The target is the thiosulfate sulfurtransferase GlpE from a Marinimicrobia bacterium.

Target sequence: MEASGFKRISCDRAREIIKSIPNLTIVDIRDRESFELNHIPGSIHLDNQNIEMVLNNTKKDLPMLIYCYHGNSSQGAAKYFVENGFKEVYSMDGGYTKYSSYM

Starting antibody Fv: VH: EVQLVQSGRGLVRPGGSLRLSCAASGFTFSKHDMSWVRQGPGMGLEWVSTISRGGNFTYYVDSVKGRFTISRDNSKDTLFLHMTSLRAEDTAVYYCAKVALSVDFEYYFDSWGQGTLVTVSS VL: DIVMTQSPSTLSASVGDRVTITCRASQSIDDDLAWYQQKPGKAPKLLMYKASTLQTGVPSRFSGSGSGTEFTLTISSLQTDDFATYYCQKDDGTKFTFGPGTKVEIK

Folding the sequences together gives this model.
Amino acid sequence: MEASGFKRISCDRAREIIKSIPNLTIVDIRDRESFELNHIPGSIHLDNQNIEMVLNNTKKDLPMLIYCYHGNSSQGAAKYFVENGFKEVYSMDGGYTKYSSYM
Amino acid sequence: EVQLVQSGRGLVRPGGSLRLSCAASGFTFSKHDMSWVRQGPGMGLEWVSTISRGGNFTYYVDSVKGRFTISRDNSKDTLFLHMTSLRAEDTAVYYCAKVALSVDFEYYFDSWGQGTLVTVSS
Amino acid sequence: DIVMTQSPSTLSASVGDRVTITCRASQSIDDDLAWYQQKPGKAPKLLMYKASTLQTGVPSRFSGSGSGTEFTLTISSLQTDDFATYYCQKDDGTKFTFGPGTKVEIK
Repeated sequence: MEASGFKRISCDRAREIIKSIPNLTIVDIRDRESFELNHIPGSIHLDNQNIEMVLNNTKKDLPMLIYCYHGNSSQGAAKYFVENGFKEVYSMDGGYTKYSSYM
Repeated sequence: EVQLVQSGRGLVRPGGSLRLSCAASGFTFSKHDMSWVRQGPGMGLEWVSTISRGGNFTYYVDSVKGRFTISRDNSKDTLFLHMTSLRAEDTAVYYCAKVALSVDFEYYFDSWGQGTLVTVSS
Repeated sequence: DIVMTQSPSTLSASVGDRVTITCRASQSIDDDLAWYQQKPGKAPKLLMYKASTLQTGVPSRFSGSGSGTEFTLTISSLQTDDFATYYCQKDDGTKFTFGPGTKVEIK
């Protein structure tokens, strides 16, 4: 009965899809300073200034991976994108903090 | 001014059905997710269900899945909760609530209806 | 998955007292926390969101702080209008979870 529209995935699963899906849109919703210091290669930074452009210019049939610091806010963002017509949206559990912990 | 006016108060036997409604005004209803939150006698608040602004996505607390159906009519600015297979533990005041979204994608309830008492009793 | 707790469950205080209420999450929720006030027989009222951002119309004697797992709501000088039950709440993108509440009573 529950229809979330997005899926939570582990960092390990996220690494798999980053490698295997060349048209994956990767979205970083952390602050700009954190993004500029280090981020998942190929990710775009999302903020209030560019969110409308991202909604309008990103193909909604292609998969999207969203991450934040710890995996909390990325779930809210994932819900938002699904409700705006994105068909396949992932939120990364543990966020960049966990993802980067074995770099 | 945001207003959420509820109706549908009821006394229902176990196993029975009831439909709650919540009429919205003072905001663009179709641009906001909407929720039901309940409070049993002497109890705290419990989230029950949420429906997305377009009506395409619904979310439920585990205890009501398969028994409750949230819906909305954006042409009439009205939110509904259809409750079936009601149990004694469903006895509560049911509030409708307007969901707000922060710039950091955080959801919270910025406006609440007056509450509707639902009593499930023999 | 995330459990929210509040302390104390009940607090007795006098007008003019400084009151502090704590909400704890079992895992980090960053600053994704809202506070609500509820008086007997009334609907809840939003006080603040994002842990510390006051809702429009909420008196400045209310303040919030915290991030991660521990959050506080402070009333700097308690007024008669402030005797109520206070709830914290977080969202996880699909579900909402409330704390069990803290009742502030007249001493």

All the structures and binding outcomes here come from computation, and none has been measured.

## Round 1: CDR-H1 and CDR-H2

We begin with H:D33R+H:S52R, and predicted binding is much weaker. (H: and L: mark the antibody's heavy and light chains, each numbered sequentially; residues without a prefix are the target's.) Originally, H:D33 forms a salt bridge with K79, and H:S52 rests against E83. Arginines might seem to suit E83, but the variant cannot be placed reliably on the target. Their bulk, or the positive charge near K79, may be the trouble. The starting design remains the parent, our best so far.

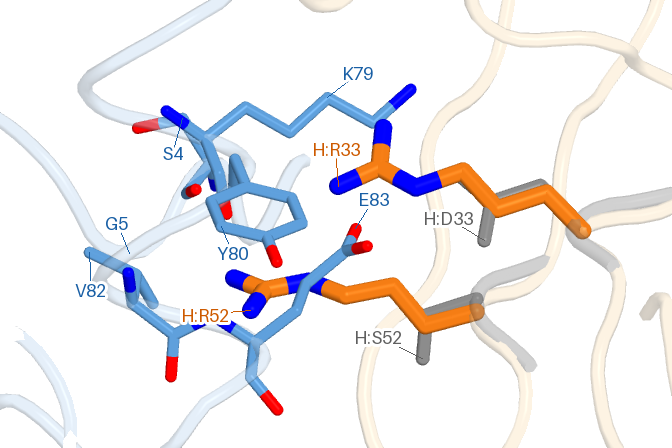
H:S52R+H:D33R laid onto the parent's pose near K79 and E83, with old side chains gray, new ones orange and target residues blue. Here and below, any dashes link polar atoms that lie close in one sampled model; only those that persist from model to model count as bonds in the text.

## Round 2: CDR-H3 and CDR-L1

H:F105I+L:I29Y is predicted to diminish binding sharply, so the parent stays. The ring of H:F105 lies in a largely hydrophobic patch made of L46, I51, G76, A77 and Y80, while L:I29 only grazes N72. The variant has no dependable pose to inspect. Isoleucine probably covers that patch less well than a flat ring, though the bulky new tyrosine could also disturb its own loop.

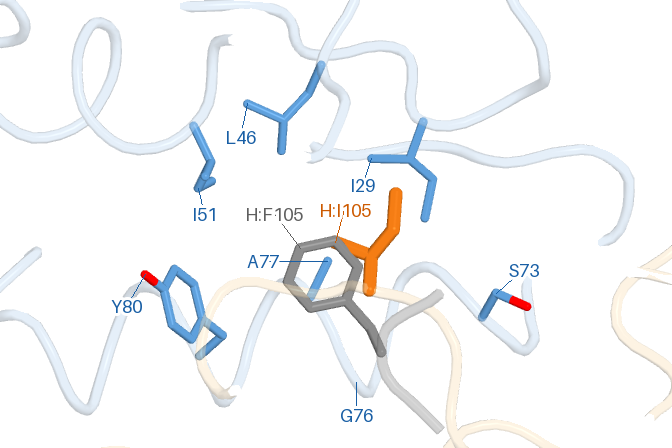
H:F105I among target residues I29, L46, I51, G76, A77 and Y80.

## Round 3: Heavy positions 53 and 104

With H:R53K+H:D104N we get a better predicted binder, and it becomes the parent. H:R53 had a salt bridge to E83; the lysine instead hydrogen-bonds to neighboring N84. Position 104 brushes S73 both before and after losing its charge. Trading away a salt bridge is not an obvious gain, so the contacts leave the result unexplained, and we cannot credit either change alone.

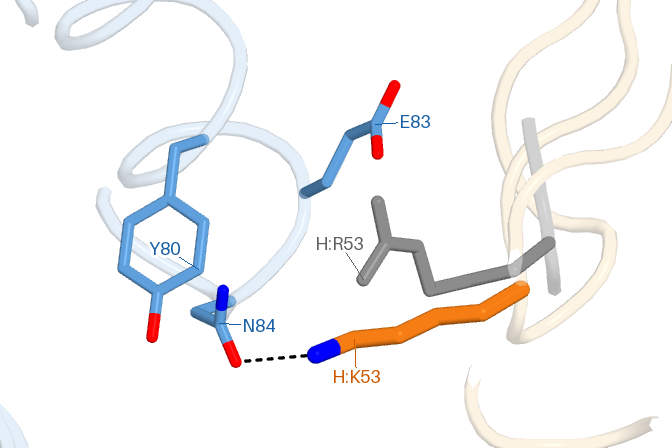
H:R53K beside Y80, E83 and N84.

## Round 4: Heavy positions 57 and 107

Next comes H:F57Y+H:Y107W, which makes predicted binding far weaker. The new hydroxyl at H:Y57 reaches the backbone of V82. Tryptophan at 107, however, loses the tyrosine's hydrogen bonds to the backbone of G76 and Y80, and leans on Y80 in place of K79. The bond from H:K53 to N84 and the contact of H:F105 with G76 also go. These losses plausibly outweigh the gains, and we keep the parent.

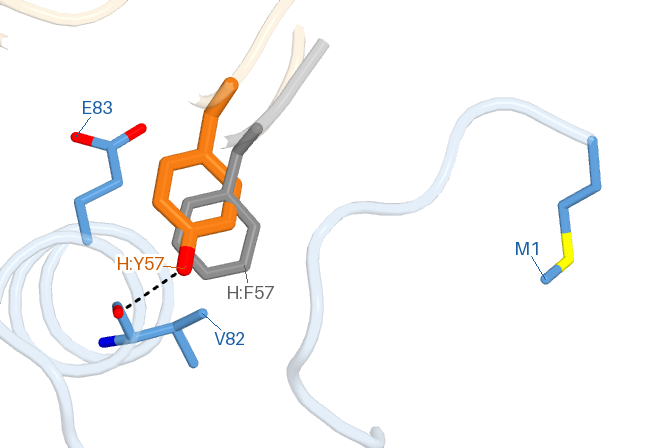
H:F57Y next to V82 and E83.

## Round 5: Light positions 30 and 93

L:D30N+L:G93E gives a far poorer predicted binder and is dropped. In this parent, L:D30 has only light contact with H70, N72 and S73, and asparagine retains the first two. Glutamate at 93 even gains a salt bridge with R8. The contacts do not account for such a drop. Perhaps CDR-L3 needs the flexibility of glycine, or the charge at 30 matters more than it appears.

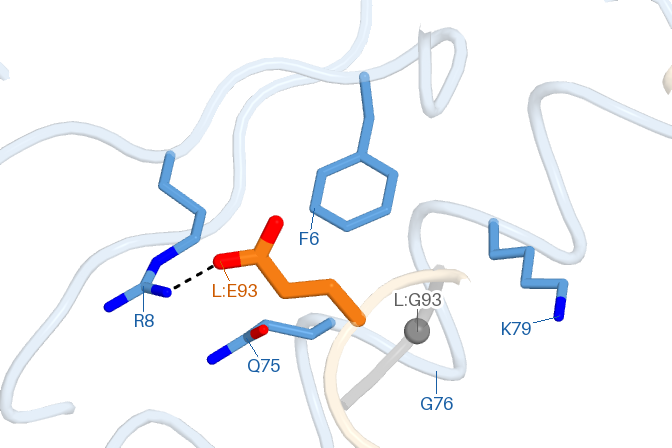
L:G93E with F6, R8, Q75, G76 and K79.

## Round 6: Two side chains in CDR-H3

Predicted binding is weaker with H:L101M+H:Y107L. Methionine sits against Y80 just as leucine did. At 107, leucine still touches K79, but it leaves G76 and has no polar group for the tyrosine's backbone hydrogen bonds. H:D33 regains its salt bridge with K79, while H:K53 lets go of N84. Losing the aromatic hydrogen-bond donor is the likeliest cost, and the parent stands.

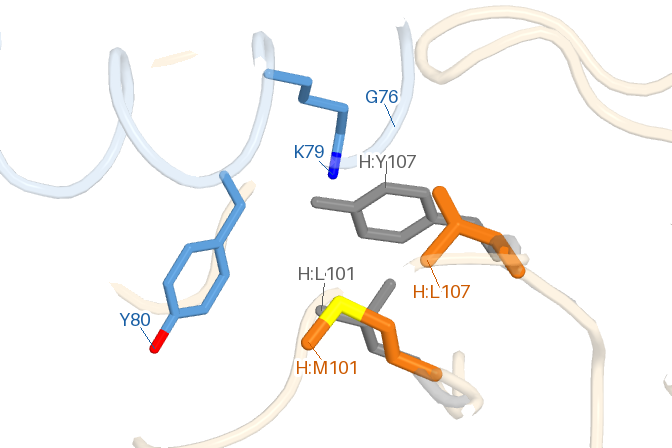
H:Y107L+H:L101M against G76, K79 and Y80.

## Round 7: Heavy positions 59 and 105

H:Y59K+H:F105L is predicted to diminish binding greatly, and neither change is kept. In the parent, H:Y59 lies against A3, S4 and K79 and hydrogen-bonds to E83. H:F105 fills its hydrophobic patch, which here includes the target's I29. No trustworthy pose emerges once both rings are gone. Leucine may leave the patch underfilled, and lysine would bring like charge close to K79.

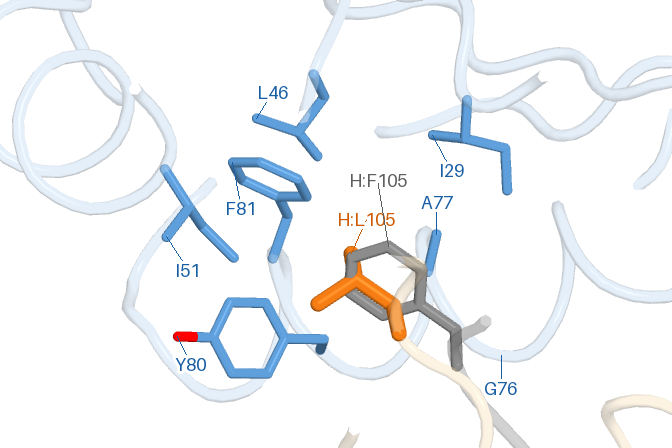
H:F105L amid I29, L46, I51, A77, Y80 and F81 of the target.

## Round 8: CDR-H3 and CDR-L3

Now take H:F105Y+L:T94E: predicted binding is much weaker, and we stay with the parent. Glutamate at 94 keeps the threonine's contacts with S4 and F6. Tyrosine at 105 keeps most of the patch but loses I51, and the hydrogen bonds from H:K53 to N84 and from H:Y107 to Y80 disappear. A hydroxyl may fit badly in such nonpolar surroundings, although the added charge beside F6 could share the blame.

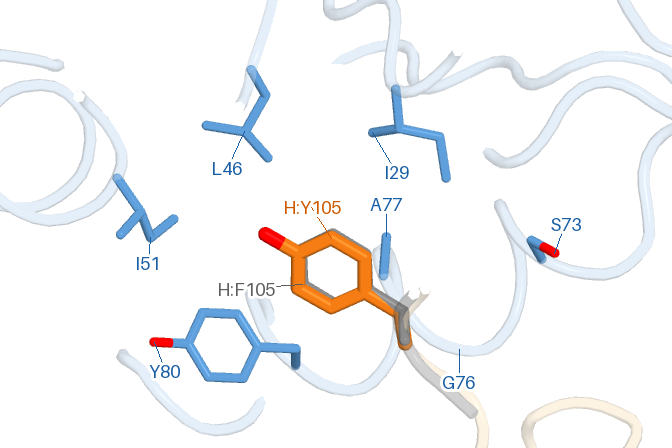
H:F105Y with target residues I29, L46, I51, A77 and Y80.

## Round 9: Heavy positions 103 and 107

H:V103S+H:Y107W is predicted to boost binding, giving us a new parent. Serine withdraws to a glancing contact with N48, where valine had pressed against it. Tryptophan hydrogen-bonds to the backbone of G76 and spreads over G76, K79 and Y80, though the backbone bond to Y80 is lost.

In round 4, the same tryptophan had neither the G76 bond nor the K79 contact. Its fit on this helix seems to depend on its neighbors, and the smaller residue at 103 may help it settle.

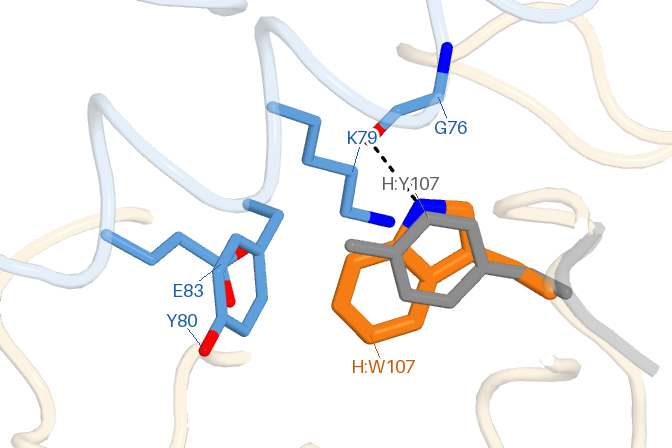
H:Y107W alongside G76, K79, Y80 and E83.

## Round 10: The aspartates of CDR-L1

L:D30S+L:D32E makes a poorer predicted binder and is set aside. L:D30 had a hydrogen bond to H70, whereas serine holds no lasting contact. The longer glutamate at 32 moves its hydrogen bond from N72 to S73, and a backbone bond to N72 passes from L:I29 to L:S28. Since those bonds merely shift, releasing H70 looks like the main loss.

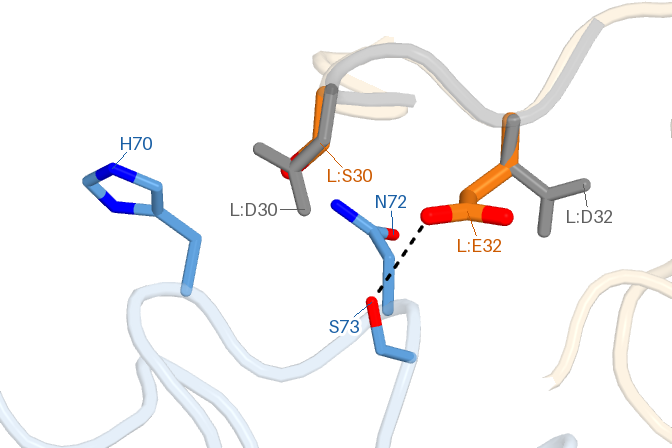
L:D32E+L:D30S near H70, N72 and S73.

## Round 11: CDR-H2 and CDR-L3

For H:S52K+L:G93R, predicted binding is far weaker, so the parent carries on. H:S52 sits against E83, and L:G93 skims F6, Q75, G76 and K79. With long, positive side chains at both sites, the pose becomes too uncertain to read. Recalling rounds 1 and 5, we may suspect that these positions have little spare room.

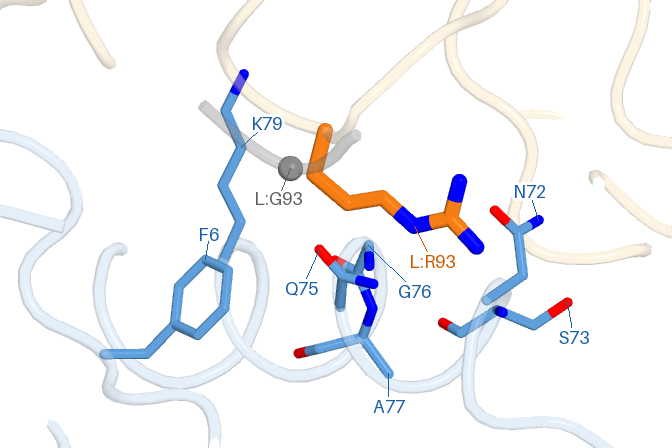
L:G93R laid onto the parent's pose near F6, Q75, G76 and K79.

## Round 12: Heavy position 57 and light position 32

H:F57Y+L:D32Q yields stronger predicted binding and takes over as the parent. H:Y57 keeps the ring against V82 and E83 and adds a hydrogen bond to the V82 backbone. Glutamine at 32 gives up the aspartate's bond to N72 and rests on S73. L:D30 now hydrogen-bonds to both H70 and N72, and the backbone bond to N72 moves from L:I29 to L:S28.

Either change could drive the gain. Notice that H:F57Y and H:Y107W, which fared badly together in round 4, now coexist with different residues at H:103 and L:32.

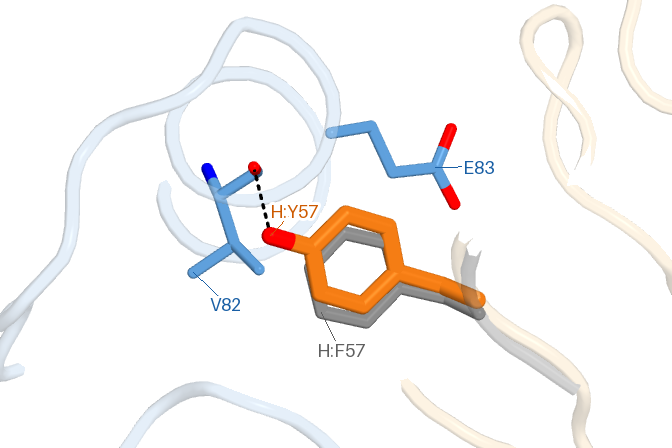
H:F57Y shown with V82 and E83.

## Round 13: Two heavy-chain serines

H:S52D+H:S103T is a much poorer predicted binder, and both serines stay. Aspartate at 52 still touches E83, but now sets one negative charge against another. Threonine at 103 contacts I51 and Y80, where serine only brushed N48. Repulsion is the simplest explanation, though the new contacts at 103 might also reflect an unhelpful shift of the loop.

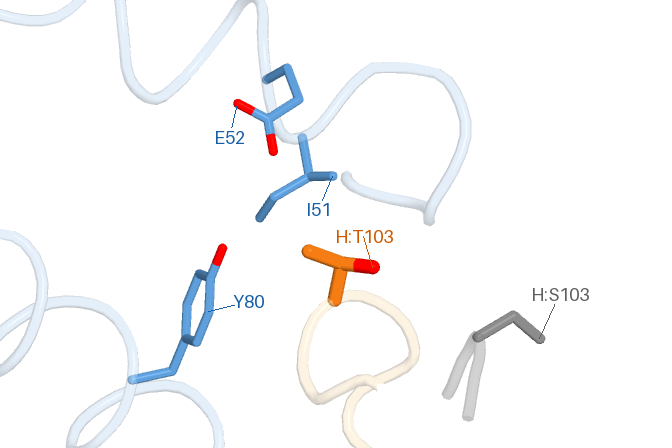
H:S103T near I51, E52 and Y80, with the parent laid onto the new pose.

## Round 14: Neighbors in CDR-H3

Predicted binding is again much weaker with H:N104T+H:F105Y, which we leave behind. Threonine settles against N48, where asparagine had grazed S73, and H:K65 gains a salt bridge with E2. But tyrosine at 105 loses L46, I51 and Y80. Both tyrosine variants have now lost I51, which suggests that the hydroxyl keeps the ring from seating fully.

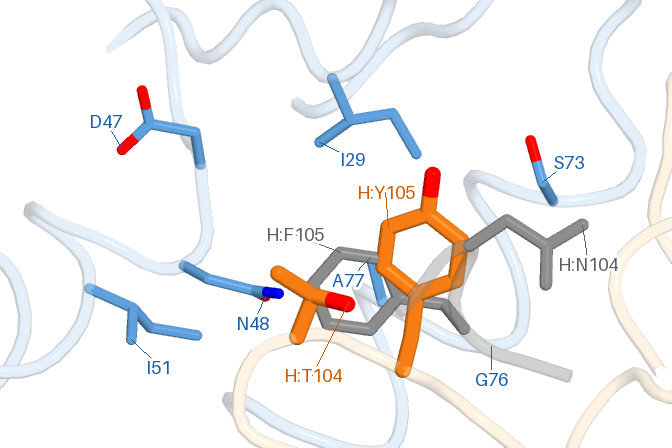
H:F105Y+H:N104T with the target's I29, N48, I51, G76 and A77.

## Round 15: Heavy position 59 and light position 30

H:Y59S+L:D30L is predicted to diminish binding severely. Serine keeps none of the tyrosine's hold on K79 and E83. Leucine cannot make the aspartate's hydrogen bonds to H70 and N72, and touches Y69 instead. H:Y57 also loses its bond to V82. A few contacts appear, including the salt bridge from H:D33 to K79, but they apparently cannot make up for losses on both chains. The parent is retained.

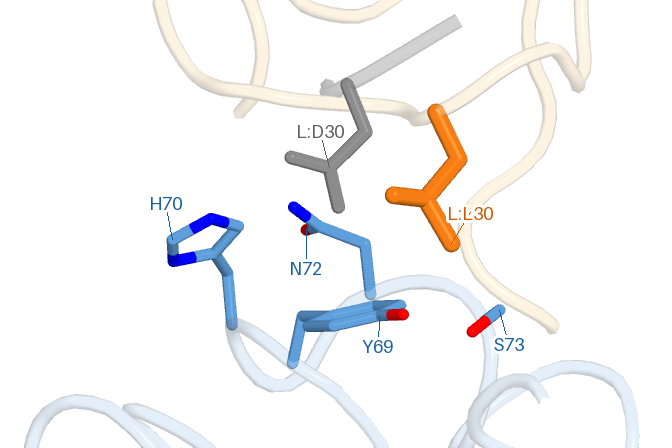
L:D30L near Y69, H70, N72 and S73.

## Round 16: Two valines

H:F105V+L:I29V leaves predicted binding far weaker and is discarded. The complex cannot be modelled with any certainty. L:I29 had only a faint contact with N72, and valine is a modest trim. Suspicion therefore falls on position 105, where valine, like isoleucine and leucine before it, probably cannot span the patch from the target's I29 to Y80.

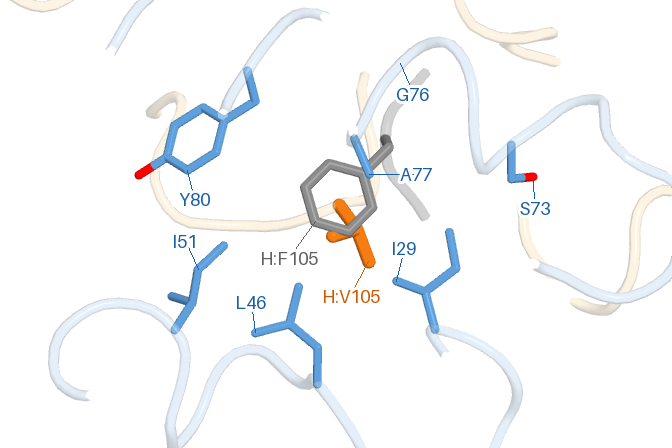
H:F105V among I29, L46, I51, G76, A77 and Y80 of the target.

## Round 17: Heavy position 52 and light position 30

H:S52A+L:D30N produces a poorer predicted binder, so the parent holds. Alanine keeps the contact with E83. Asparagine, despite resembling aspartate, loses the hydrogen bonds to H70 and N72 and merely skims the surface. H:Y57 gains contact with S4 but loses its bond to V82. The carboxylate at 30 seems to matter, though the serine hydroxyl may contribute too.

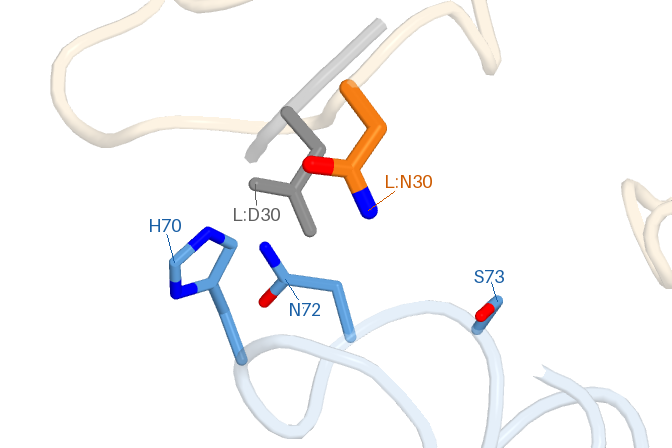
L:D30N beside H70, N72 and S73.

## What this target wants

The best design overall comes from round 12 and carries H:R53K+H:F57Y+H:V103S+H:D104N+H:Y107W+L:D32Q. It is a far better predicted binder than the start, and its modelled interface is a confident one.

Final sequence: VH: EVQLVQSGRGLVRPGGSLRLSCAASGFTFSKHDMSWVRQGPGMGLEWVSTISKGGNYTYYVDSVKGRFTISRDNSKDTLFLHMTSLRAEDTAVYYCAKVALSSNFEWYFDSWGQGTLVTVSS VL: DIVMTQSPSTLSASVGDRVTITCRASQSIDDQLAWYQQKPGKAPKLLMYKASTLQTGVPSRFSGSGSGTEFTLTISSLQTDDFATYYCQKDDGTKFTFGPGTKVEIK

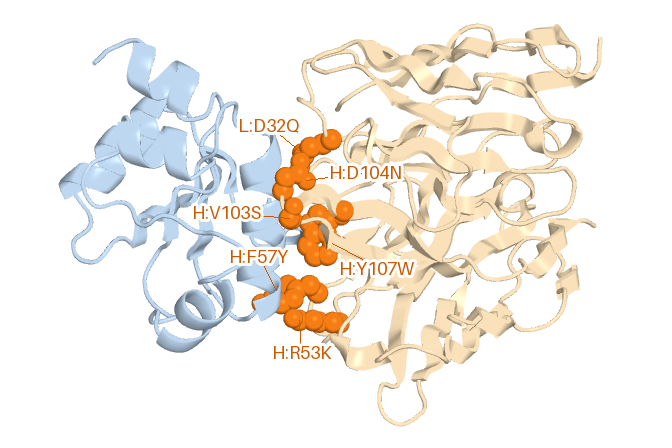
The whole final complex, with the target pale blue, the binder pale orange and side chains that differ from the start as orange spheres.

Because changes always came in pairs, preferences at single positions are inferences. Above all, the predictions favor phenylalanine at H:105, in the hydrophobic patch of target residues I29, L46, I51, G76, A77 and Y80. Beside it they favor leucine at H:101 against Y80, a small serine at H:103, and a large aromatic donor at H:107, where tryptophan covers G76, K79 and Y80 and bonds to the backbone.

Around V82, E83 and N84, they favor hydrogen bonds from tyrosines at H:57 and H:59 and lysine at H:53, with serine kept at H:52. On the light chain, they favor aspartate at L:30 for H70 and N72, glutamine at L:32 against S73, glycine at L:93, and threonine at L:94 against F6.

They disfavor an aliphatic residue or a tyrosine at H:105, charged side chains at H:52 or L:93, and removing the ring at H:59 or H:107 or the carboxylate at L:30. Salt bridges alone are a poor guide here: the predictions favor well-seated rings supported by hydrogen bonds.